A nanobody against a phosphopantetheine-binding protein

The starting design is a 118-residue nanobody (VHH), modelled against a largely helical face of a phosphopantetheine-binding protein from Eubacteriales. None of these binders has been made or assayed, so every structure and binding effect is a prediction.

Target sequence: MALTIEALRALLAEACGEAEAGMPGTDLLERELLDSLALILLLEGLEDRGIELSPARLPRETFRTAESILEAVERAARESGDGISRTF

Starting design: EVQLVESGGGLVQPGGSLTLSCAASGSISSGALMAWYRQAPGKKRELVAGITSPIYIYYADSVKGRFTISRDNAKNSVYLQMNSLRAEDTAVYYCAVFDIELHGEIHWGQGTLVTVSS

In silico complex, binder last:
Amino acid sequence: MALTIEALRALLAEACGEAEAGMPGTDLLERELLDSLALILLLEGLEDRGIELSPARLPRETFRTAESILEAVERAARESGDGISRTF
Amino acid sequence: EVQLVESGGGLVQPGGSLTLSCAASGSISSGALMAWYRQAPGKKRELVAGITSPIYIYYADSVKGRFTISRDNAKNSVYLQMNSLRAEDTAVYYCAVFDIELHGEIHWGQGTLVTVSS
């Protein structure tokens, strides 16, 4: 499943209730845009797109920017598809 | 380490009202989300309502204007007032707590069944 950075930024603006959260370069943690409610809404939006993140297994810094979130999304997608034993 | 106990579920007629309660044991920060989810048979669990403070409240579109979430920090409790109930509100309702500051997973209650039927 390919989530684009543009789709993720739209989701962030919606989840945080602020257009700033969807703008390029926004530091979601510094700007205090991603509180507990916003994070849950983000996770719900990702789940609606077939993407499952577990915040308990991720560093807080994962949620600093749209780019770091997308990196975690892409990693989670590879791990779900990689449940078979690795070959050399 | 938070434990959640729901109560208040039951059988109610369409158009009726019901109040769900959830008491949390353990420490919950003032910024933690307290929320209600529901899961109807054969459907995915969905977020119904959430509250972090008196002015930061979320409702799913399907329940807006009918359900009211509230929180009593002195009792470590969250409530869901459900009015104008419909058959499609039938589900197991789960209390949930989430605190981004604790890097935590969502803590779930065991669920309380709400049945809306004539």

Numbering runs sequentially along each chain and follows no antibody scheme. The nanobody sits mainly on the target helix that begins at S36. From CDR1, L33 meets target S36, L37 and I40, while Y58 in CDR2 covers target L37 and L41. CDR3 supplies the rest. Its F98 lies against target S36, L39 and I40, and its I100 fits among target L34, D35, S36 and L39, with a backbone hydrogen bond to S36. Binder H103, E105 and I106 touch target R60, A56 and I40, respectively.

1. F98I is a predicted loss for binding. The aromatic ring covers target S36, L39 and I40, and with isoleucine the nanobody can no longer be placed reliably. The smaller, branched side chain probably cannot span this patch, though there is no dependable structure to show it. The starting design remains the incumbent, the best so far.

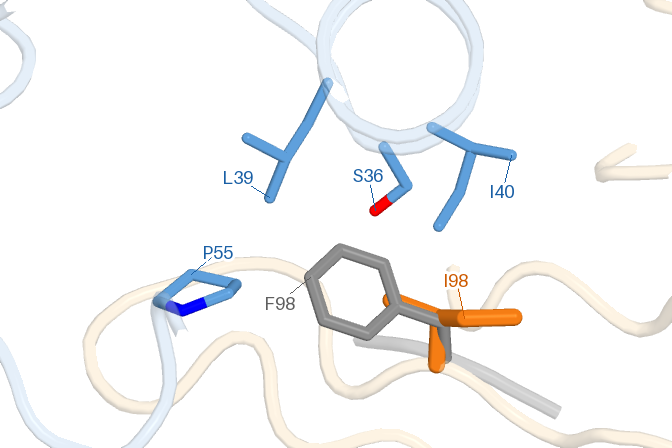
F98I beside target S36, L39, I40 and P55, with the old side chain gray, the new one orange and target residues blue. In every panel, a dashed line is a polar contact in that particular model; the text follows the consensus of the predictions, so the two can differ.

2. When Y56R is introduced into the incumbent, predicted binding improves greatly. The tyrosine in CDR2 only grazes target L37. Arginine lies along that leucine, forms a salt bridge with target D35 and hydrogen-bonds to the backbone of target A15 and C16. The gain plausibly comes from using the whole side chain: an aliphatic stem for the leucine, and a charged tip for the carboxylate and carbonyls. R56 is carried forward.

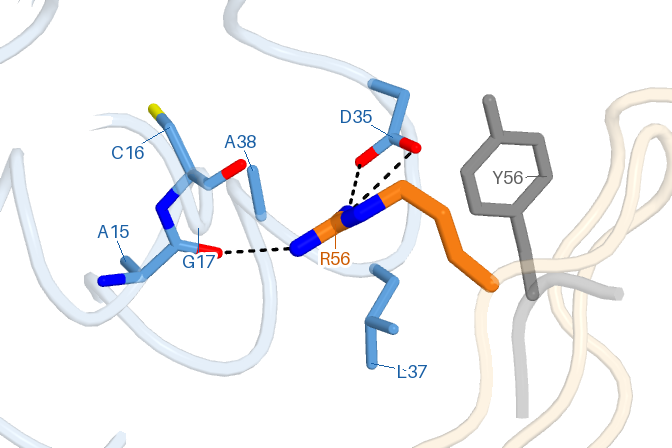
Y56R with target A15, C16, D35 and L37.

3. In terms of predicted binding, D99S with G104R is an improvement over the incumbent. Binder position 99 skims target S36 before and after. Where G104 hardly reaches target A56, R104 makes a main-chain hydrogen bond with it, bonds to the backbone of target P55 and L58, and rests against P55 and R60. Binder G31 also gains a backbone hydrogen bond to target S36. The arginine looks the likelier contributor, but the step does not separate the substitutions. Both are kept.

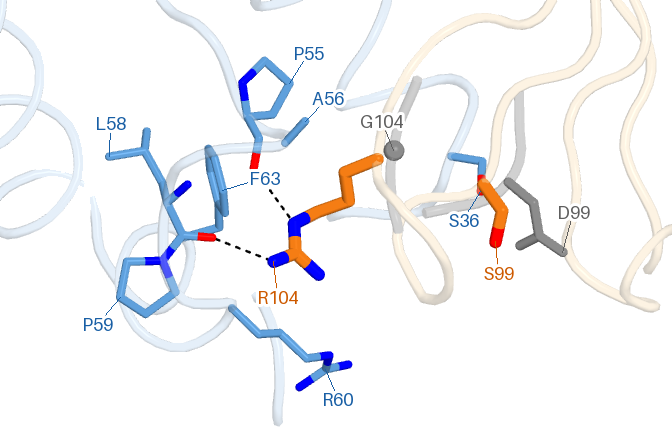
G104R and D99S with target S36, P55, A56, L58 and R60.

4. L33A is a computed loss for binding. Alanine still touches target S36 and L37 but falls short of I40, and binder I106 loses that isoleucine too. A new contact between binder K44 and target E47 apparently does not make up for leaving this hydrophobic residue less covered. The incumbent keeps L33.

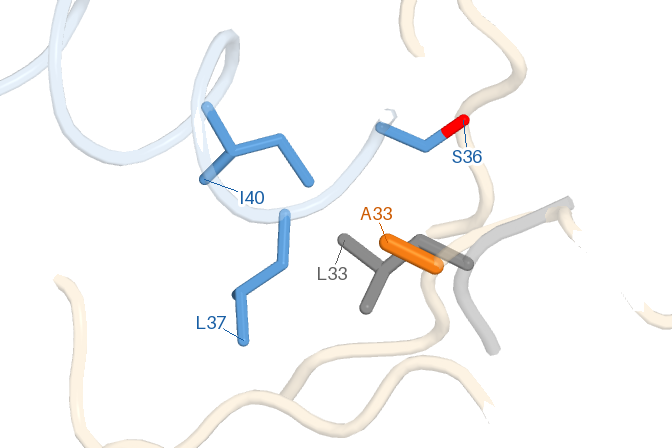
L33A against target S36, L37 and I40.

5. When S99K and E101D enter the incumbent together, modelled binding is greatly weakened. Binder S99 brushes target S36 and binder E101 forms a salt bridge with target R60, whereas neither replacement holds a lasting contact. The nanobody shifts: its G31 and F98 let go of target S36, and its L33 leaves target I40. This step alone cannot assign the damage to either substitution, and both are dropped.

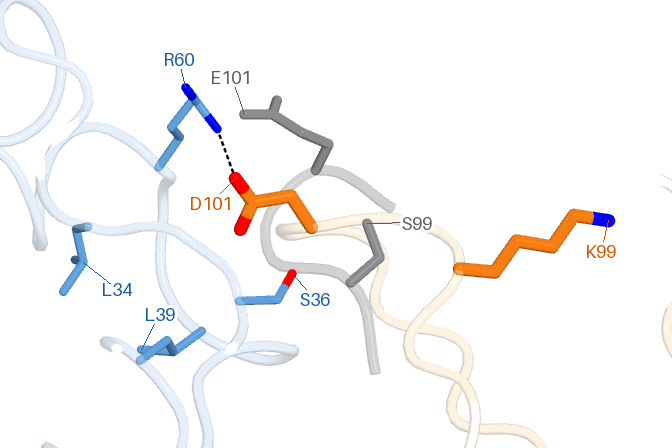
E101D and S99K near target L34, S36, L39 and R60.

6. For predicted binding, E101D with H103D is an advance on the incumbent. Binder D101 preserves the salt bridge to target R60, and position 103 stays in glancing contact with target A56, so the contacts do not explain the gain. Extra negative charge near that arginine may help. Both substitutions are kept, and the tolerance of D101 here points suspicion at K99 in step 5.

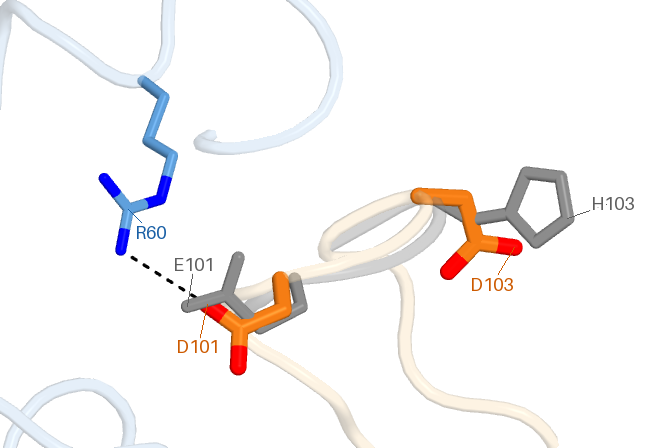
E101D and H103D with target R60.

7. The combination of A32H, R56F, S99Y and R104V is a large predicted loss for binding. No reliable arrangement of the complex emerges. Phenylalanine and valine cannot reproduce the arginines' side-chain bonds to target D35 and the target backbone, while histidine and tyrosine add bulk where small residues skirt target S36. Any of these could contribute, and none is retained.

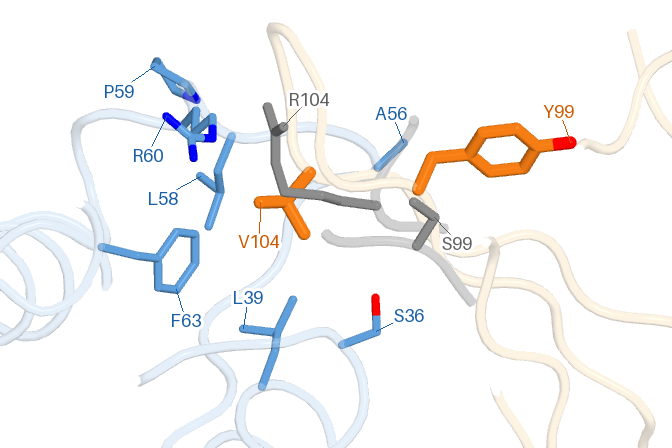
R104V and S99Y with target S36, A56, L58 and R60.

8. When L33A is tried again, now alongside D101 and D103, predicted binding is weakened. As before, binder positions 33 and 106 both lose target I40, and this time binder I100 also slips off target D35. The repeat supports the idea that shortening this leucine on its own leaves a gap over the helix. L33 stays.

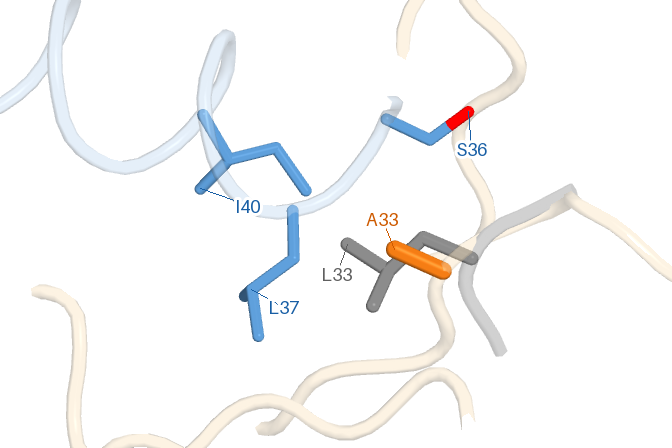
L33A beside target S36, L37 and I40.

9. In terms of computed binding, Y58N with I106F is neither a gain nor a loss. Asparagine reaches target L37 and L41 as tyrosine does, and phenylalanine takes over the contact with target I40. Binder R56 sits less closely against target D35. The tyrosine ring seems dispensable, at least in this pairing, but the incumbent stands.

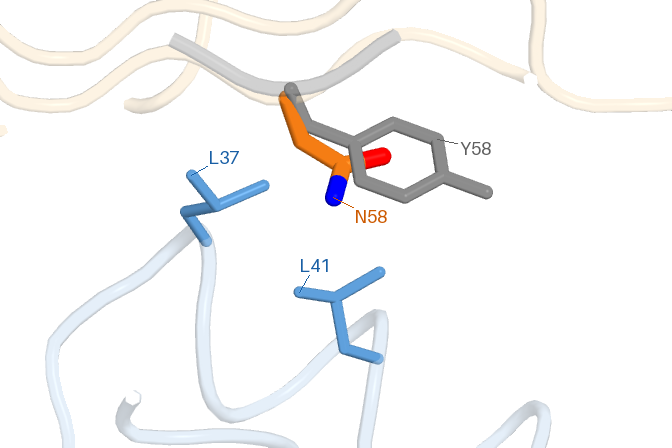
Y58N with target L37 and L41.

10. L33V with L102D is predicted to be binding-neutral. Unlike alanine, valine retains target I40 along with S36 and L37, and binder position 102 has no persistent contact in either form. Framework L47 joins in on target I40 as binder I106 leaves it, while binder F98 and I100 lose target P55 and D35, respectively. These exchanges may roughly cancel. Neither substitution is adopted.

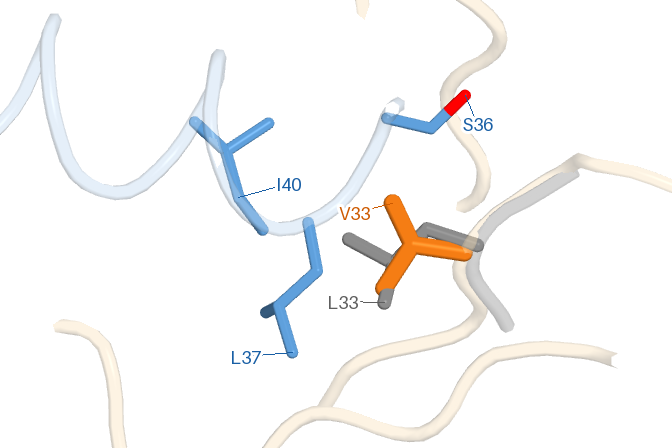
L33V against target S36, L37 and I40.

11. When S99R, I100M, D103A and R104K are introduced, binding is expected to weaken. Methionine reproduces the contacts of binder I100, and positions 99 and 103 remain marginal. Lysine touches target P55 and A56 but makes none of the arginine's hydrogen bonds to the target backbone. Binder T52, R56 and F98 also lose some packing. The missing bonds are a reasonable explanation, though the substitutions are not tested separately. The set is discarded.

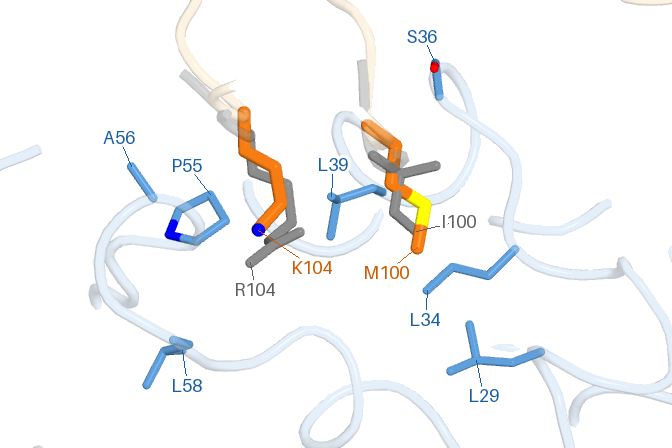
I100M and R104K with target L34, S36, L39, P55 and A56.

12. In modelled binding, the set L33V, P54V, I55G and Y58N is about level with the incumbent. Binder V33 and N58 keep their predecessors' partners on the helix, and CDR2 positions 54 and 55 make no stable contact before or after. Binder L47 again picks up target I40, while packing loosens at target D35 and P55. The changes seem tolerated, but none is carried forward.

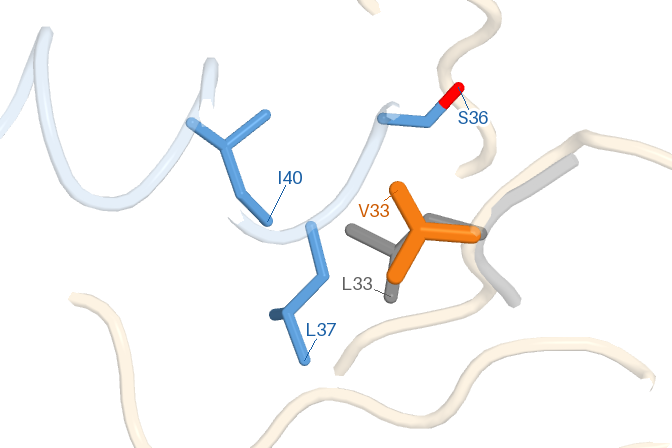
L33V with target S36, L37 and I40.

13. L33H with S99H is a large loss for predicted binding. H33 keeps target S36 and L37 but gives up I40, and H99 only skims target S36, as serine does. Binder T52 trades its packing against target L37 for a hydrogen bond to that residue's backbone, and binder R56 and F98 lose packing with target D35 and P55. A polar ring may suit the hydrophobic helix poorly, or bulk at 99 may disturb CDR3. Both are rejected.

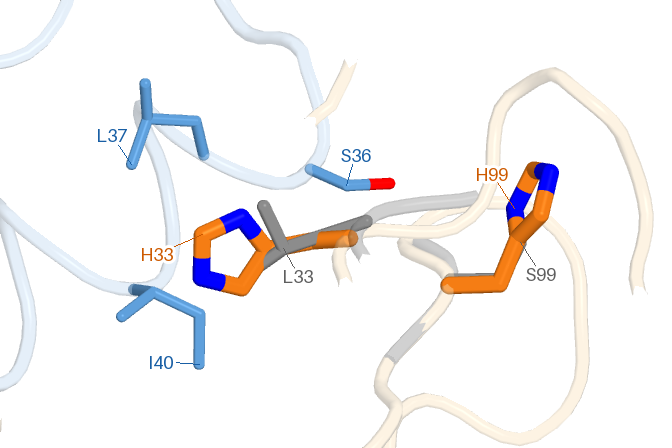
L33H and S99H near target S36, L37 and I40.

14. When L33A, Y58N, L102S and I106F go in together, predicted binding is improved. A33 again misses target I40, but now binder F106 holds that residue and extends to target L43, and framework L47 closes in on I40 as well. Binder N58 retains target L37 and L41, binder S102 stays free, and binder R56 and I100 lose packing against target D35. Since L33A alone is unfavorable and Y58N with I106F is neutral, the effects appear to depend on one another. Perhaps alanine makes room for the phenylalanine, although a contribution from S102 cannot be excluded. All four are kept.

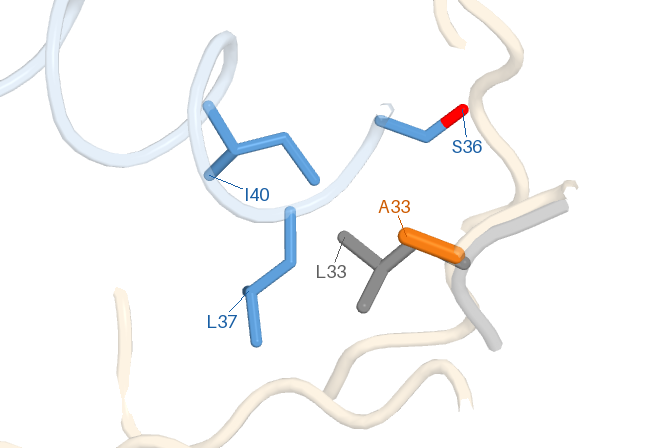
L33A with target S36, L37 and I40.

15. For computed binding, I57F with E105D is neither better nor worse than the incumbent. Binder position 57 still only grazes target L37, and the shorter acid still rests on target A56. Binder I100 regains target D35, but binder T52 and N58 lose target L37, and R104 loses its bond to the backbone of target P55. Neither new side chain finds a new partner, and the incumbent is unchanged.

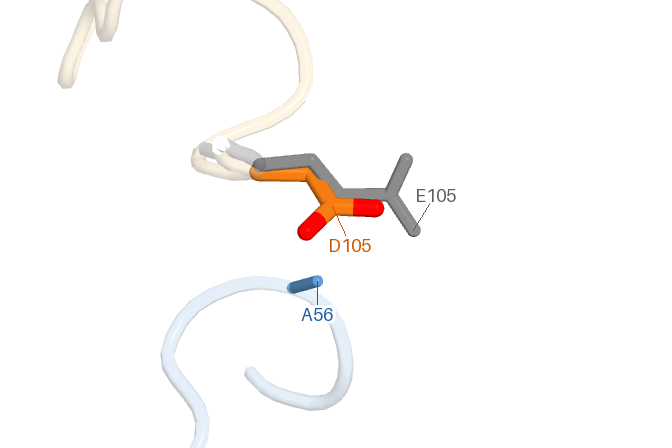
E105D beside target A56.

16. G31A with I100V is a predicted loss for binding. Both positions keep their backbone hydrogen bonds to target S36. Valine exchanges target L34 for D35 and adds a backbone hydrogen bond to target R60, but binder D101 loses its salt bridge to R60 and binder R104 leaves target F63. The shorter side chain may reseat the loop less favorably, though the alanine could share responsibility. Neither is kept.

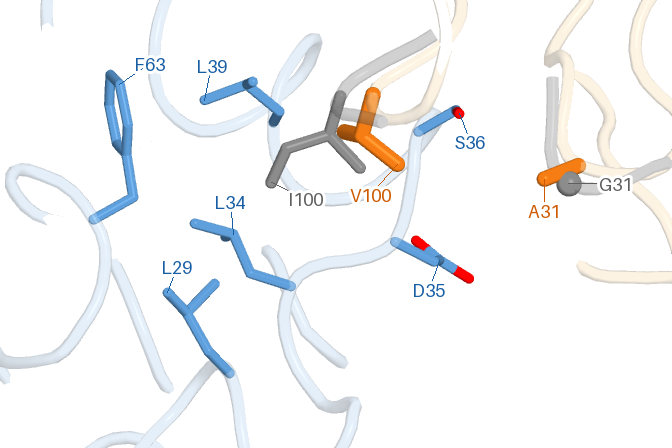
I100V and G31A with target L34, D35, S36, L39 and F63.

The best design overall is the one from step 14, which has a confidently modelled interface and is predicted to bind far better than the start. It carries L33A, Y56R, Y58N, D99S, E101D, L102S, H103D, G104R and I106F.

Final design: EVQLVESGGGLVQPGGSLTLSCAASGSISSGAAMAWYRQAPGKKRELVAGITSPIRINYADSVKGRFTISRDNAKNSVYLQMNSLRAEDTAVYYCAVFSIDSDREFHWGQGTLVTVSS

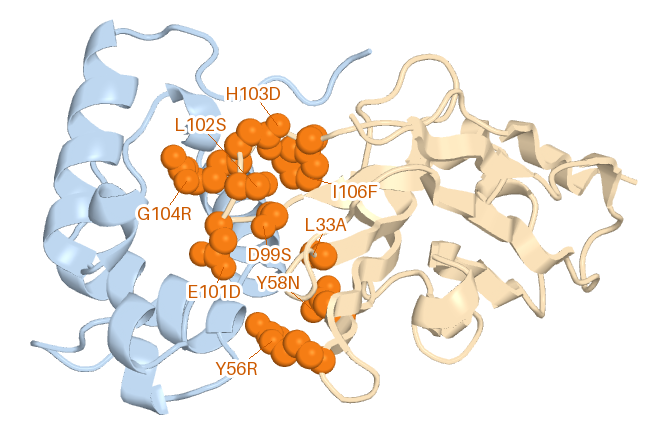
The whole final complex, with the target pale blue, the binder pale orange and side chains that differ from the start as orange spheres.

The predictions favor a binder that gives hydrophobic cover to the target helix, especially L37, L39, I40 and L43. Binder F98, I100 and F106 supply much of it, helped by framework L47. Position 33 is best chosen with its neighbors: leucine or valine serves alongside I106, whereas alanine is favored only in the combination that includes F106. Binder position 58 accepts tyrosine or asparagine.

Around that core, the models favor polar anchors. Arginine at binder 56, the clearest single gain, engages target D35 and the backbone of A15. Arginine at binder 104 bonds to the backbone of target P55 and L58, an acid at 101 pairs with target R60, and the backbones of binder G31 and I100 hold target S36. The predictions argue against swapping F98 for isoleucine or leaving target I40 poorly covered. Less certainly, because these come only in combinations, they also disfavor replacing either arginine, shortening I100, putting histidine at 33 or placing a large side chain at 99.